Side-chain replacements in a minibinder for glycine cleavage system H protein

The target is glycine cleavage system H protein from saccharomyceta.

Target sequence: MNGSFCPTLTGTLTDTELPATVGITDYAQTALGDVVYVELPVEGDGVEAGDAIGAIESVKSASDIFSPVSGTVVEANAELVRNPGLINGGGAEDDGWICKIEVKDSKEIETLMDKAGYDAYVKGLGH

Starting binder sequence: SIPRELFRKIRERKYKNEKDFKEFLEEELEILLKFYGDDEEKKNEIREFFKEIFERYKKFLFR

This is the structural model for those sequences.
């Protein structure tokens, strides 16, 4: 069984509301360490699932953020310009969201939610 | 890009204290500003960016 996570930062959907909210997991922010800068996705851009749409810089490392879905970036979280530490402070899956995407094909959401739910379950419970 | 290179340079170096880190950033800022010639608006944006980077890093490097 290939249970290892990729060390890259694939964005995850933080809820089922539309437009889709993209963030990184609490596990990912822990692995990054203290975040000092976020390169936000560009509002208005069309993106495809798997595209690099932004980046996170921490005191220890840097990582690209990859879109989990295809669509149009309709909002980027400007608060991260002023306070990138929102990602670390327990807010990665809440106030530290990265962007909102108007998803082109709703089937991508259905498929990804099942995978994200499974990945979170495996990572979080282990038991 | 300019942010990626700056952050890479910051991570590659060790800093004895806050003053050492500030001097490093001031040297990098001076080099970068030379590329912008007379574009004072852009230069001011870059100066403010470096101030923010200094404040963000120092609380993690010199706790």
């Amino acid at each position: 069984m290939n249970g290892s996570f990729c060390p890259t930062l694939t964005g995850t959907l933080t809820d089922t509301e539309l437009p889709a909210t993209v963030g990184i997991t609490d596990y990912a922010q822990t692995a990054l360490g203290d975040v000092v800068y976020v390169e936000l996705p560009v509002e208005g851009d069309g993106v495809e699932a798997g595209d690099a749409i932004g980046a996170i810089e921490s005191v220890k490392s840097a990582s690209d953020i990859f879109s989990p879905v295809s669509g149009t970036v309709v909002e980027a979280n400007a608060e991260l310009v002023r306070n990138p530490g929102l990602i670390n402070g327990g807010g990665a899956e809440d106030d530290g969201w990265i962007c909102k995407i108007e998803v082109k094909d709703s089937k991508e959401i259905e498929t990804l939610m099942d995978k994200a739910g499974y990945d979170a379950y495996v990572k979080g419970l282990g038991h | 890009s300019i942010p990626r290179e700056l952050f890479r340079k910051i991570r590659e170096r060790k800093y004895k204290n806050e003053k050492d880190f500030k001097e490093f950033l001031e040297e990098e800022l001076e080099i970068l500003l030379k590329f912008y010639g007379d574009d004072e608006e852009k230069k001011n944006e870059i100066r403010e960016f470096f101030k923010e980077i200094f404040e963000r890093y120092k609380k993690f490097l010199f706790r």

All structures and outcomes here are predicted by a model, and none has been checked by experiment.

The first mutant, F60L, ranks better than the starting design and becomes the incumbent. In the binder's third helix, F60 lies against target D34, V36 and V59. Leucine keeps D34 and V59 but loses V36, and binder R56 also stops packing against V36. These losses do not explain the gain, though they suggest that an aromatic ring is unnecessary here.

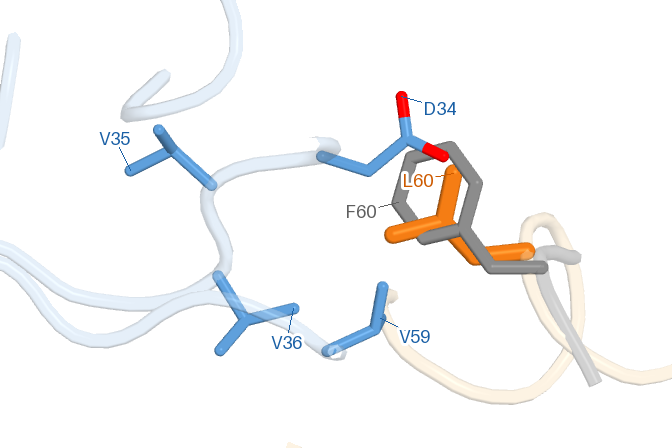
F60L beside target D34, V36 and V59, with the old side chain gray, the new one orange and target residues blue. Here and below, any dashes link polar atoms that lie close in one sampled model; the description keeps to bonds found in a majority of the models.

Combining F49H and Y57L, both in the third helix, gives a far poorer predicted binder, so the incumbent stays. Position 49 trades target Y37 for V81, while position 57 keeps target V36 but loses V59. Binder R56 also gives up its hydrogen bond to the backbone of target V81. New contacts from binder R4 and R11 apparently do not compensate, and either replacement could be responsible.

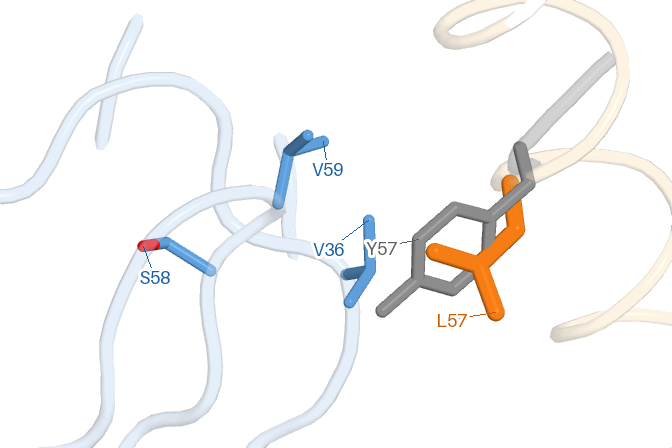
Y57L with target V36, S58 and V59.

With R11F and R56N together, predicted affinity decreases sharply, and the pair is dropped. In the incumbent's first helix, R11 forms a salt bridge with target E57 and lies along the target loop of V59, K60 and S61. R56 hydrogen-bonds to the backbone of target V36 and V81 and rests against P84. Both positive charges are now gone, and the model cannot place the mutant reliably.

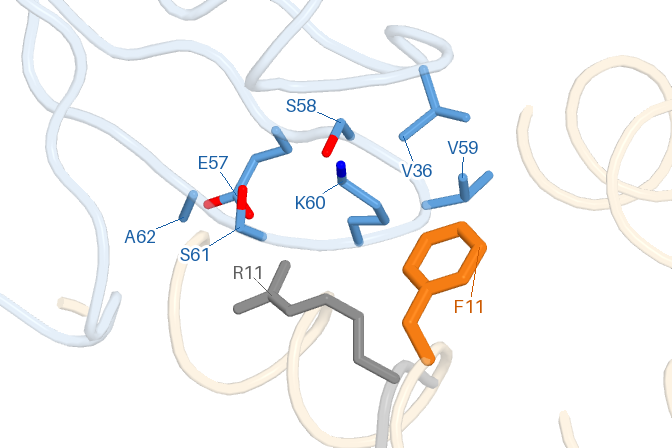
R11F laid onto the earlier design's pose, near target E57 and the V59 to S61 loop.

The mutant carrying R11E and E52I also ranks far worse and is set aside. Binder E52, in the third helix, only grazes target R82, whereas R11 pairs with target E57. Glutamate at position 11 would put like charges together, a plausible cause, but the replacements are not separated and the mutant has no dependable pose to inspect.

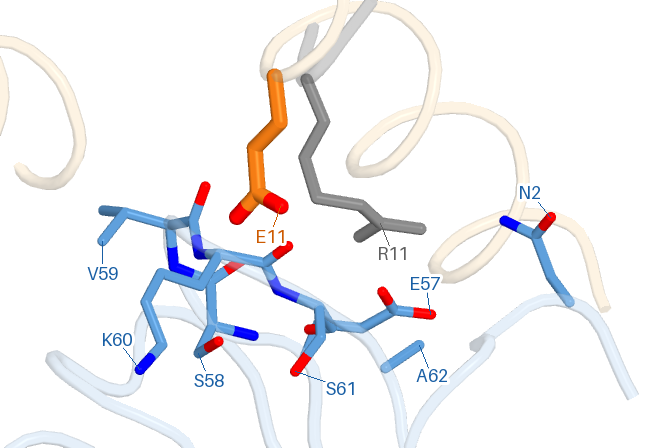
R11E laid onto the earlier design's pose, near target E57, K60 and S61.

Y57M increases predicted affinity and is carried forward. Methionine covers target V36 and V59, as tyrosine did, and binder R11 gains hydrogen bonds to the backbone of target S58 and S61. A flexible, unbranched side chain may fit these valines while letting the nearby loop settle against the binder. Leucine at this position, in the earlier double mutant, did not reach V59.

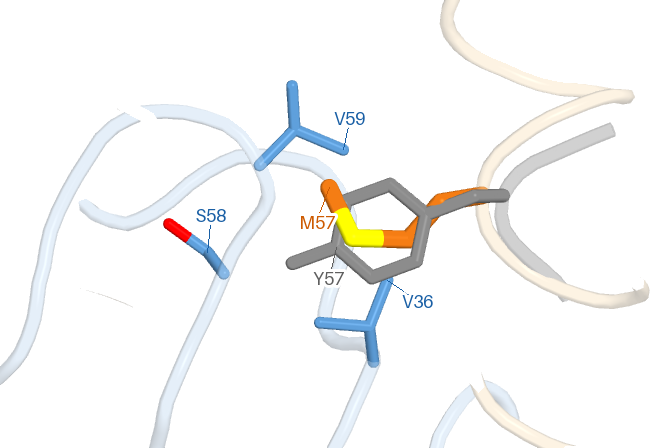
Y57M with target V36, S58 and V59.

E52M leaves predicted affinity about the same, and the incumbent keeps its glutamate. Binder E52 now has no persistent contact with the target, and methionine merely brushes target Y37. Hydrophobic surface probably adds little when so little of it meets the target.

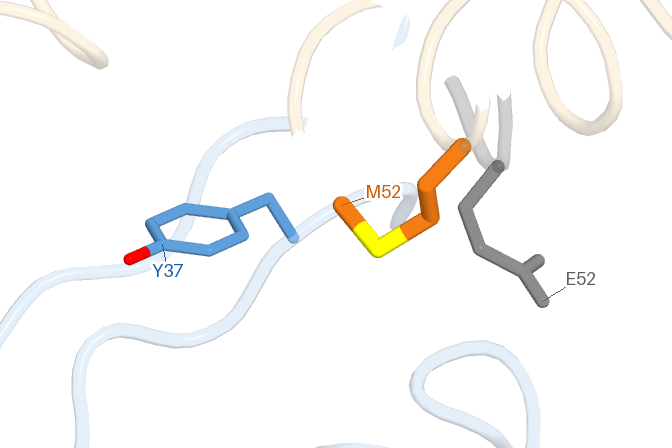
E52M with target Y37.

L32T and K59P together make a better predicted binder, which becomes the incumbent. Position 32 is in the binder's second helix and position 59 in its third, and neither touches the target consistently before or after. Elsewhere, binder R56 regains its packing against target V36. Proline tends to bend or end a helix, so a shift in the binder's shape is conceivable, but the contacts do not explain the gain or assign it to either replacement.

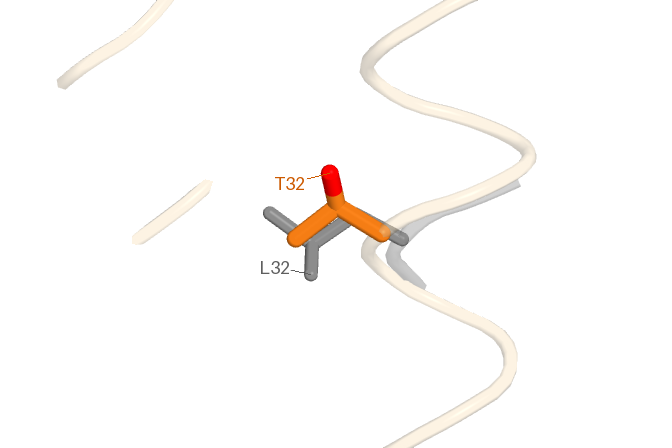
L32T, with no target residue close enough to be drawn.

R56Q is much less likely to bind, by the model, and is not kept. Arginine hydrogen-bonds to the backbone of target V36 and V81 and packs against V36 and P84. Glutamine retains P84 and bonds to the backbone of target R82, but loses V36 and V81. Arginine's length and broad array of hydrogen-bond donors seem to let it bridge separate parts of the target, which a shorter amide cannot do.

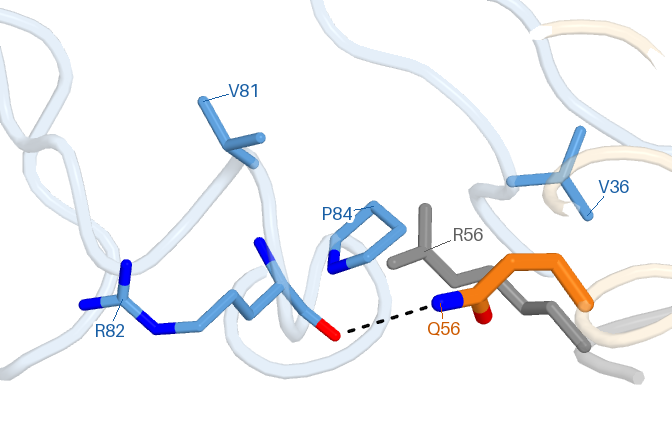
R56Q with target V36, V81, R82 and P84.

Predicted affinity is far lower with R11N and R56L, so the incumbent stands. Asparagine lacks the charge that pairs binder R11 with target E57, and a leucine side chain cannot donate the hydrogen bonds that R56 makes to the target backbone. No reliable pose emerges, and the loss cannot be divided between them.

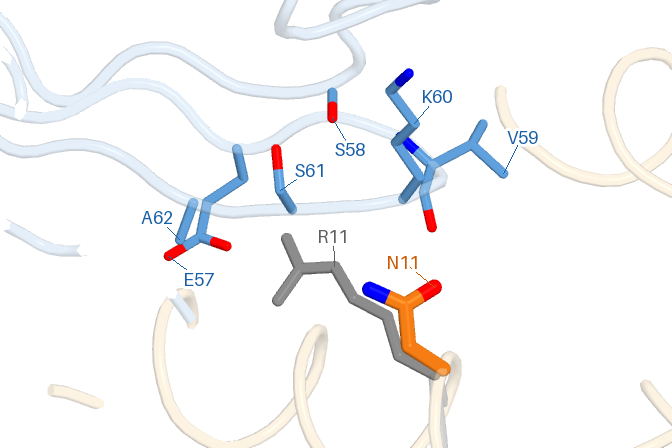
R11N laid onto the earlier design's pose, near target E57, S58 and S61.

R4W ranks far worse and is discarded. From the binder's first helix, R4 forms salt bridges with target E57 and D64 and packs against A62. Tryptophan retains only a glancing contact with E57. This acidic patch appears to need a positive partner, and a large neutral ring is no substitute.

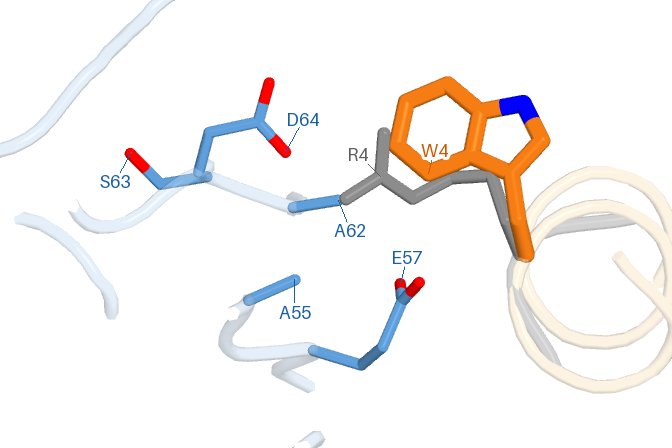
R4W with target E57, A62 and D64.

R11W likewise produces a much poorer predicted binder and goes no further. The model finds no convincing placement for it. As a single replacement, it shows that changing binder R11 is enough to undo the predicted complex. Tryptophan offers ample surface, but presumably cannot reproduce the salt bridge to target E57 together with the backbone hydrogen bonds to S58 and S61.

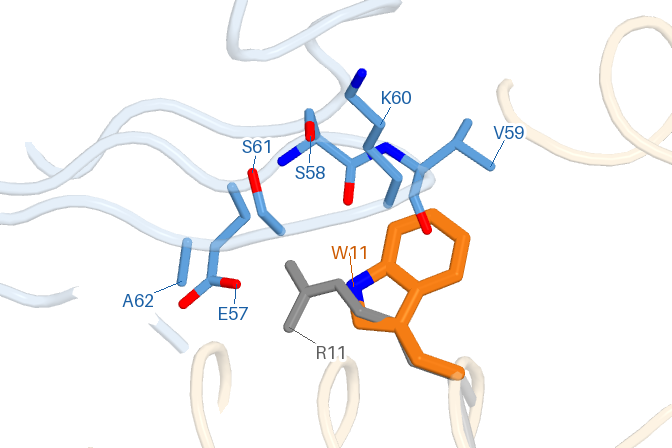
R11W laid onto the earlier design's pose, near target E57 and the V59 to S61 loop.

With F7I and E52T, predicted affinity is higher, and both replacements enter the incumbent. In the binder's first helix, I7 meets the same target residues as F7 did, namely V36, Y37 and E57, while position 52 remains out of steady contact. Binder S1 gains a hydrogen bond to target E39, and R4 exchanges packing on target A62 for Y37 and A55. The smaller isoleucine may let the helix seat differently, although its effect is not isolated from that of E52T.

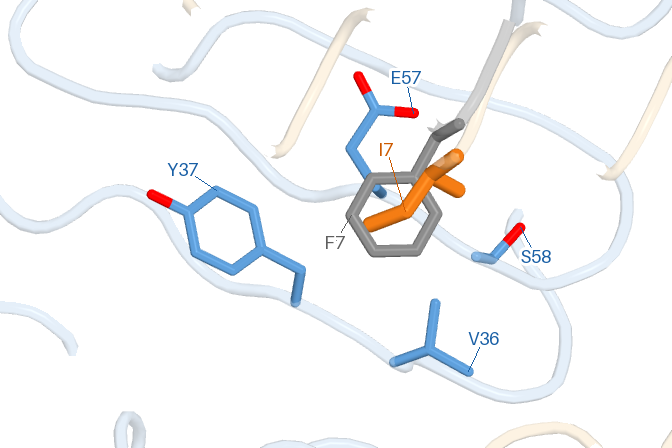
F7I with target V36, Y37 and E57.

The pair P3I and F49E ranks about the same and is not adopted. Isoleucine, in the binder's first helix, touches target Y37 as proline did. Glutamate loses the contact that F49 made with Y37, but binder I53 picks up that ring and R4 gains packing against target E39. These additions may offset the loss, so F49 seems dispensable, at least alongside P3I.

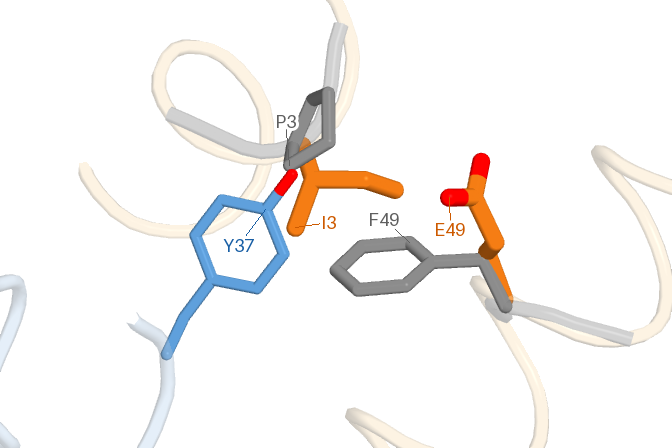
P3I and F49E with target Y37.

R56F greatly decreases predicted affinity, leaving the incumbent in place. By now binder R56 hydrogen-bonds to the backbone of target V36, V81 and R82, besides packing against V36 and P84. Phenylalanine could offer packing but none of those bonds, and the mutant cannot be positioned with confidence. As with glutamine, the likely problem is the loss of a long donor that spans the site.

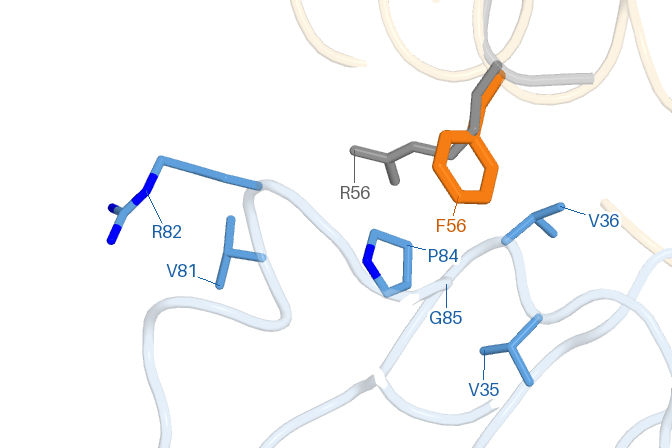
R56F laid onto the earlier design's pose, near target V36, V81, R82 and P84.

L61A is a far poorer predicted binder, and leucine stays. Near the end of the binder's third helix, L61 only skims target V59, and alanine makes no steady contact. The wider change is at target D34, which loses both the packing of binder L60 and a salt bridge from binder R63. L61 may therefore hold the end of the binder in position for its neighbors.

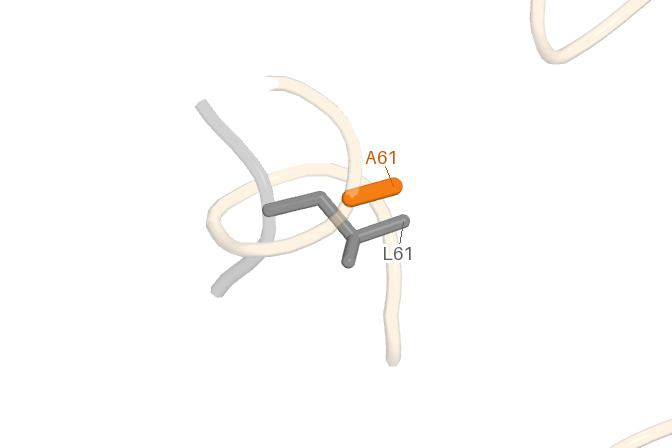
L61A with the old binder laid onto the new pose, and no target residue close enough to be drawn.

Pairing R11N with L61V ranks far worse, and neither is kept. The mutant loses the arginine that grips target E57 and the adjoining loop, and it shortens the leucine beside target V59. Its pose is too uncertain to show which matters more.

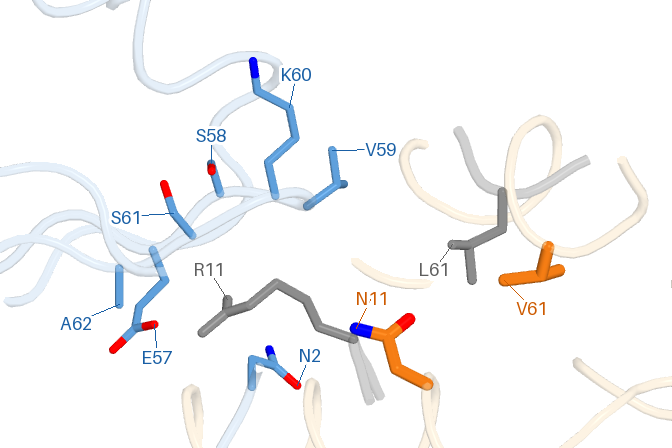
R11N and L61V, shown with target residues including E57, V59 and S61.

On its own, R11N gives much lower predicted affinity and is also rejected, again without a trustworthy pose. Asparagine can donate hydrogen bonds, but it is neutral and probably too short to join target E57 to the S58 and S61 backbone. This replacement could account for the preceding result, so the effect of L61V remains unknown.

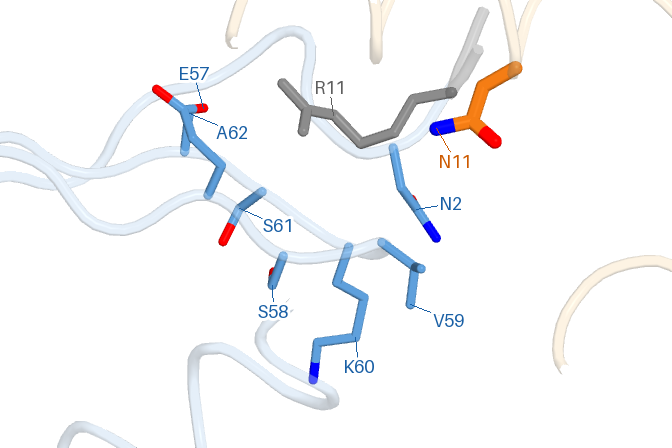
R11N with target E57, S58, V59 and S61.

By the model, a mutant with R4N and R56N is far less likely to bind, and the incumbent is unchanged. Short neutral amides replace both the partner of target E57 and D64 and the donor to the backbone of target V36, V81 and R82. The binder has no well-defined placement. This agrees with the single replacements at both positions, though neither asparagine is tested alone.

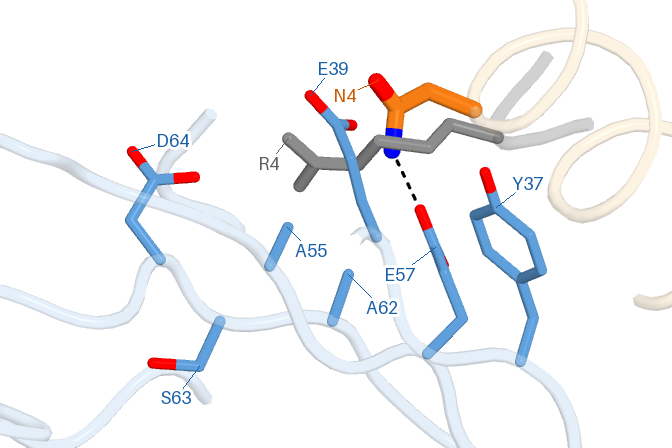
R4N with target Y37, A55, E57 and D64.

F49Y ranks far worse and is not retained. Both rings pack against target Y37, so the contacts do not explain the drop. The added hydroxyl might crowd the site or disturb the binder's own packing. Polarity alone is a doubtful explanation, since glutamate was tolerated here alongside P3I.

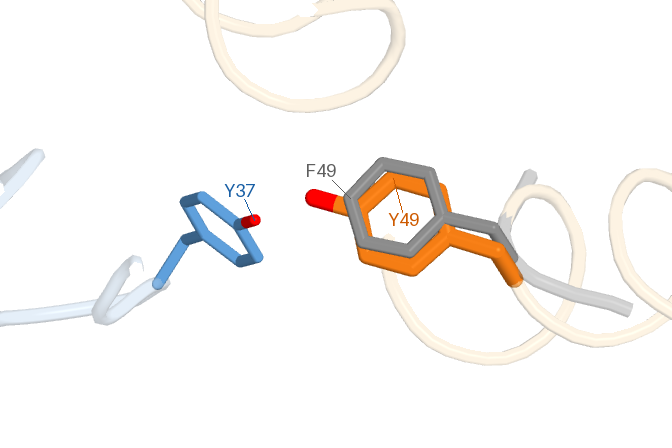
F49Y with target Y37.

The best design overall carries F7I, L32T, E52T, Y57M, K59P and F60L. It ranks far better than the starting design, and its interface is predicted with confidence.

Final binder sequence: SIPRELIRKIRERKYKNEKDFKEFLEEELEITLKFYGDDEEKKNEIREFFKTIFERMKPLLFR

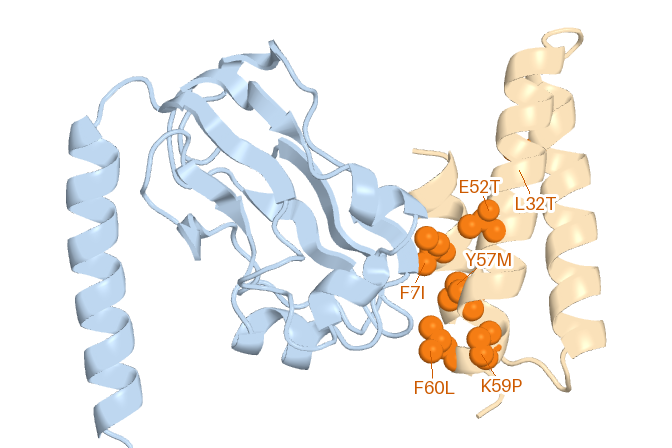
The whole final complex, with the target pale blue, the binder pale orange and side chains that differ from the start as orange spheres.

For this target, the predictions favor arginine at binder positions 4, 11 and 56. R4 pairs with target E57 and D64, R11 joins target E57 to the backbone of S58 and S61, and R56 spans the backbone of target V36, V81 and R82. Every mutant that replaces any of them ranks far worse, so aromatic or shorter polar substitutes are best avoided.

Between these anchors, the predictions favor medium-sized nonpolar side chains over target V36, Y37 and V59: binder M57, L60 and I7, the last tested only with E52T. Binder L61 is worth keeping, apparently to support L60 and R63 at target D34. Binder P3 and F49 cover target Y37 and can be exchanged together with little change, but tyrosine at position 49 is strongly disfavored. Position 52 lies at the margin, where the predictions show no benefit from methionine.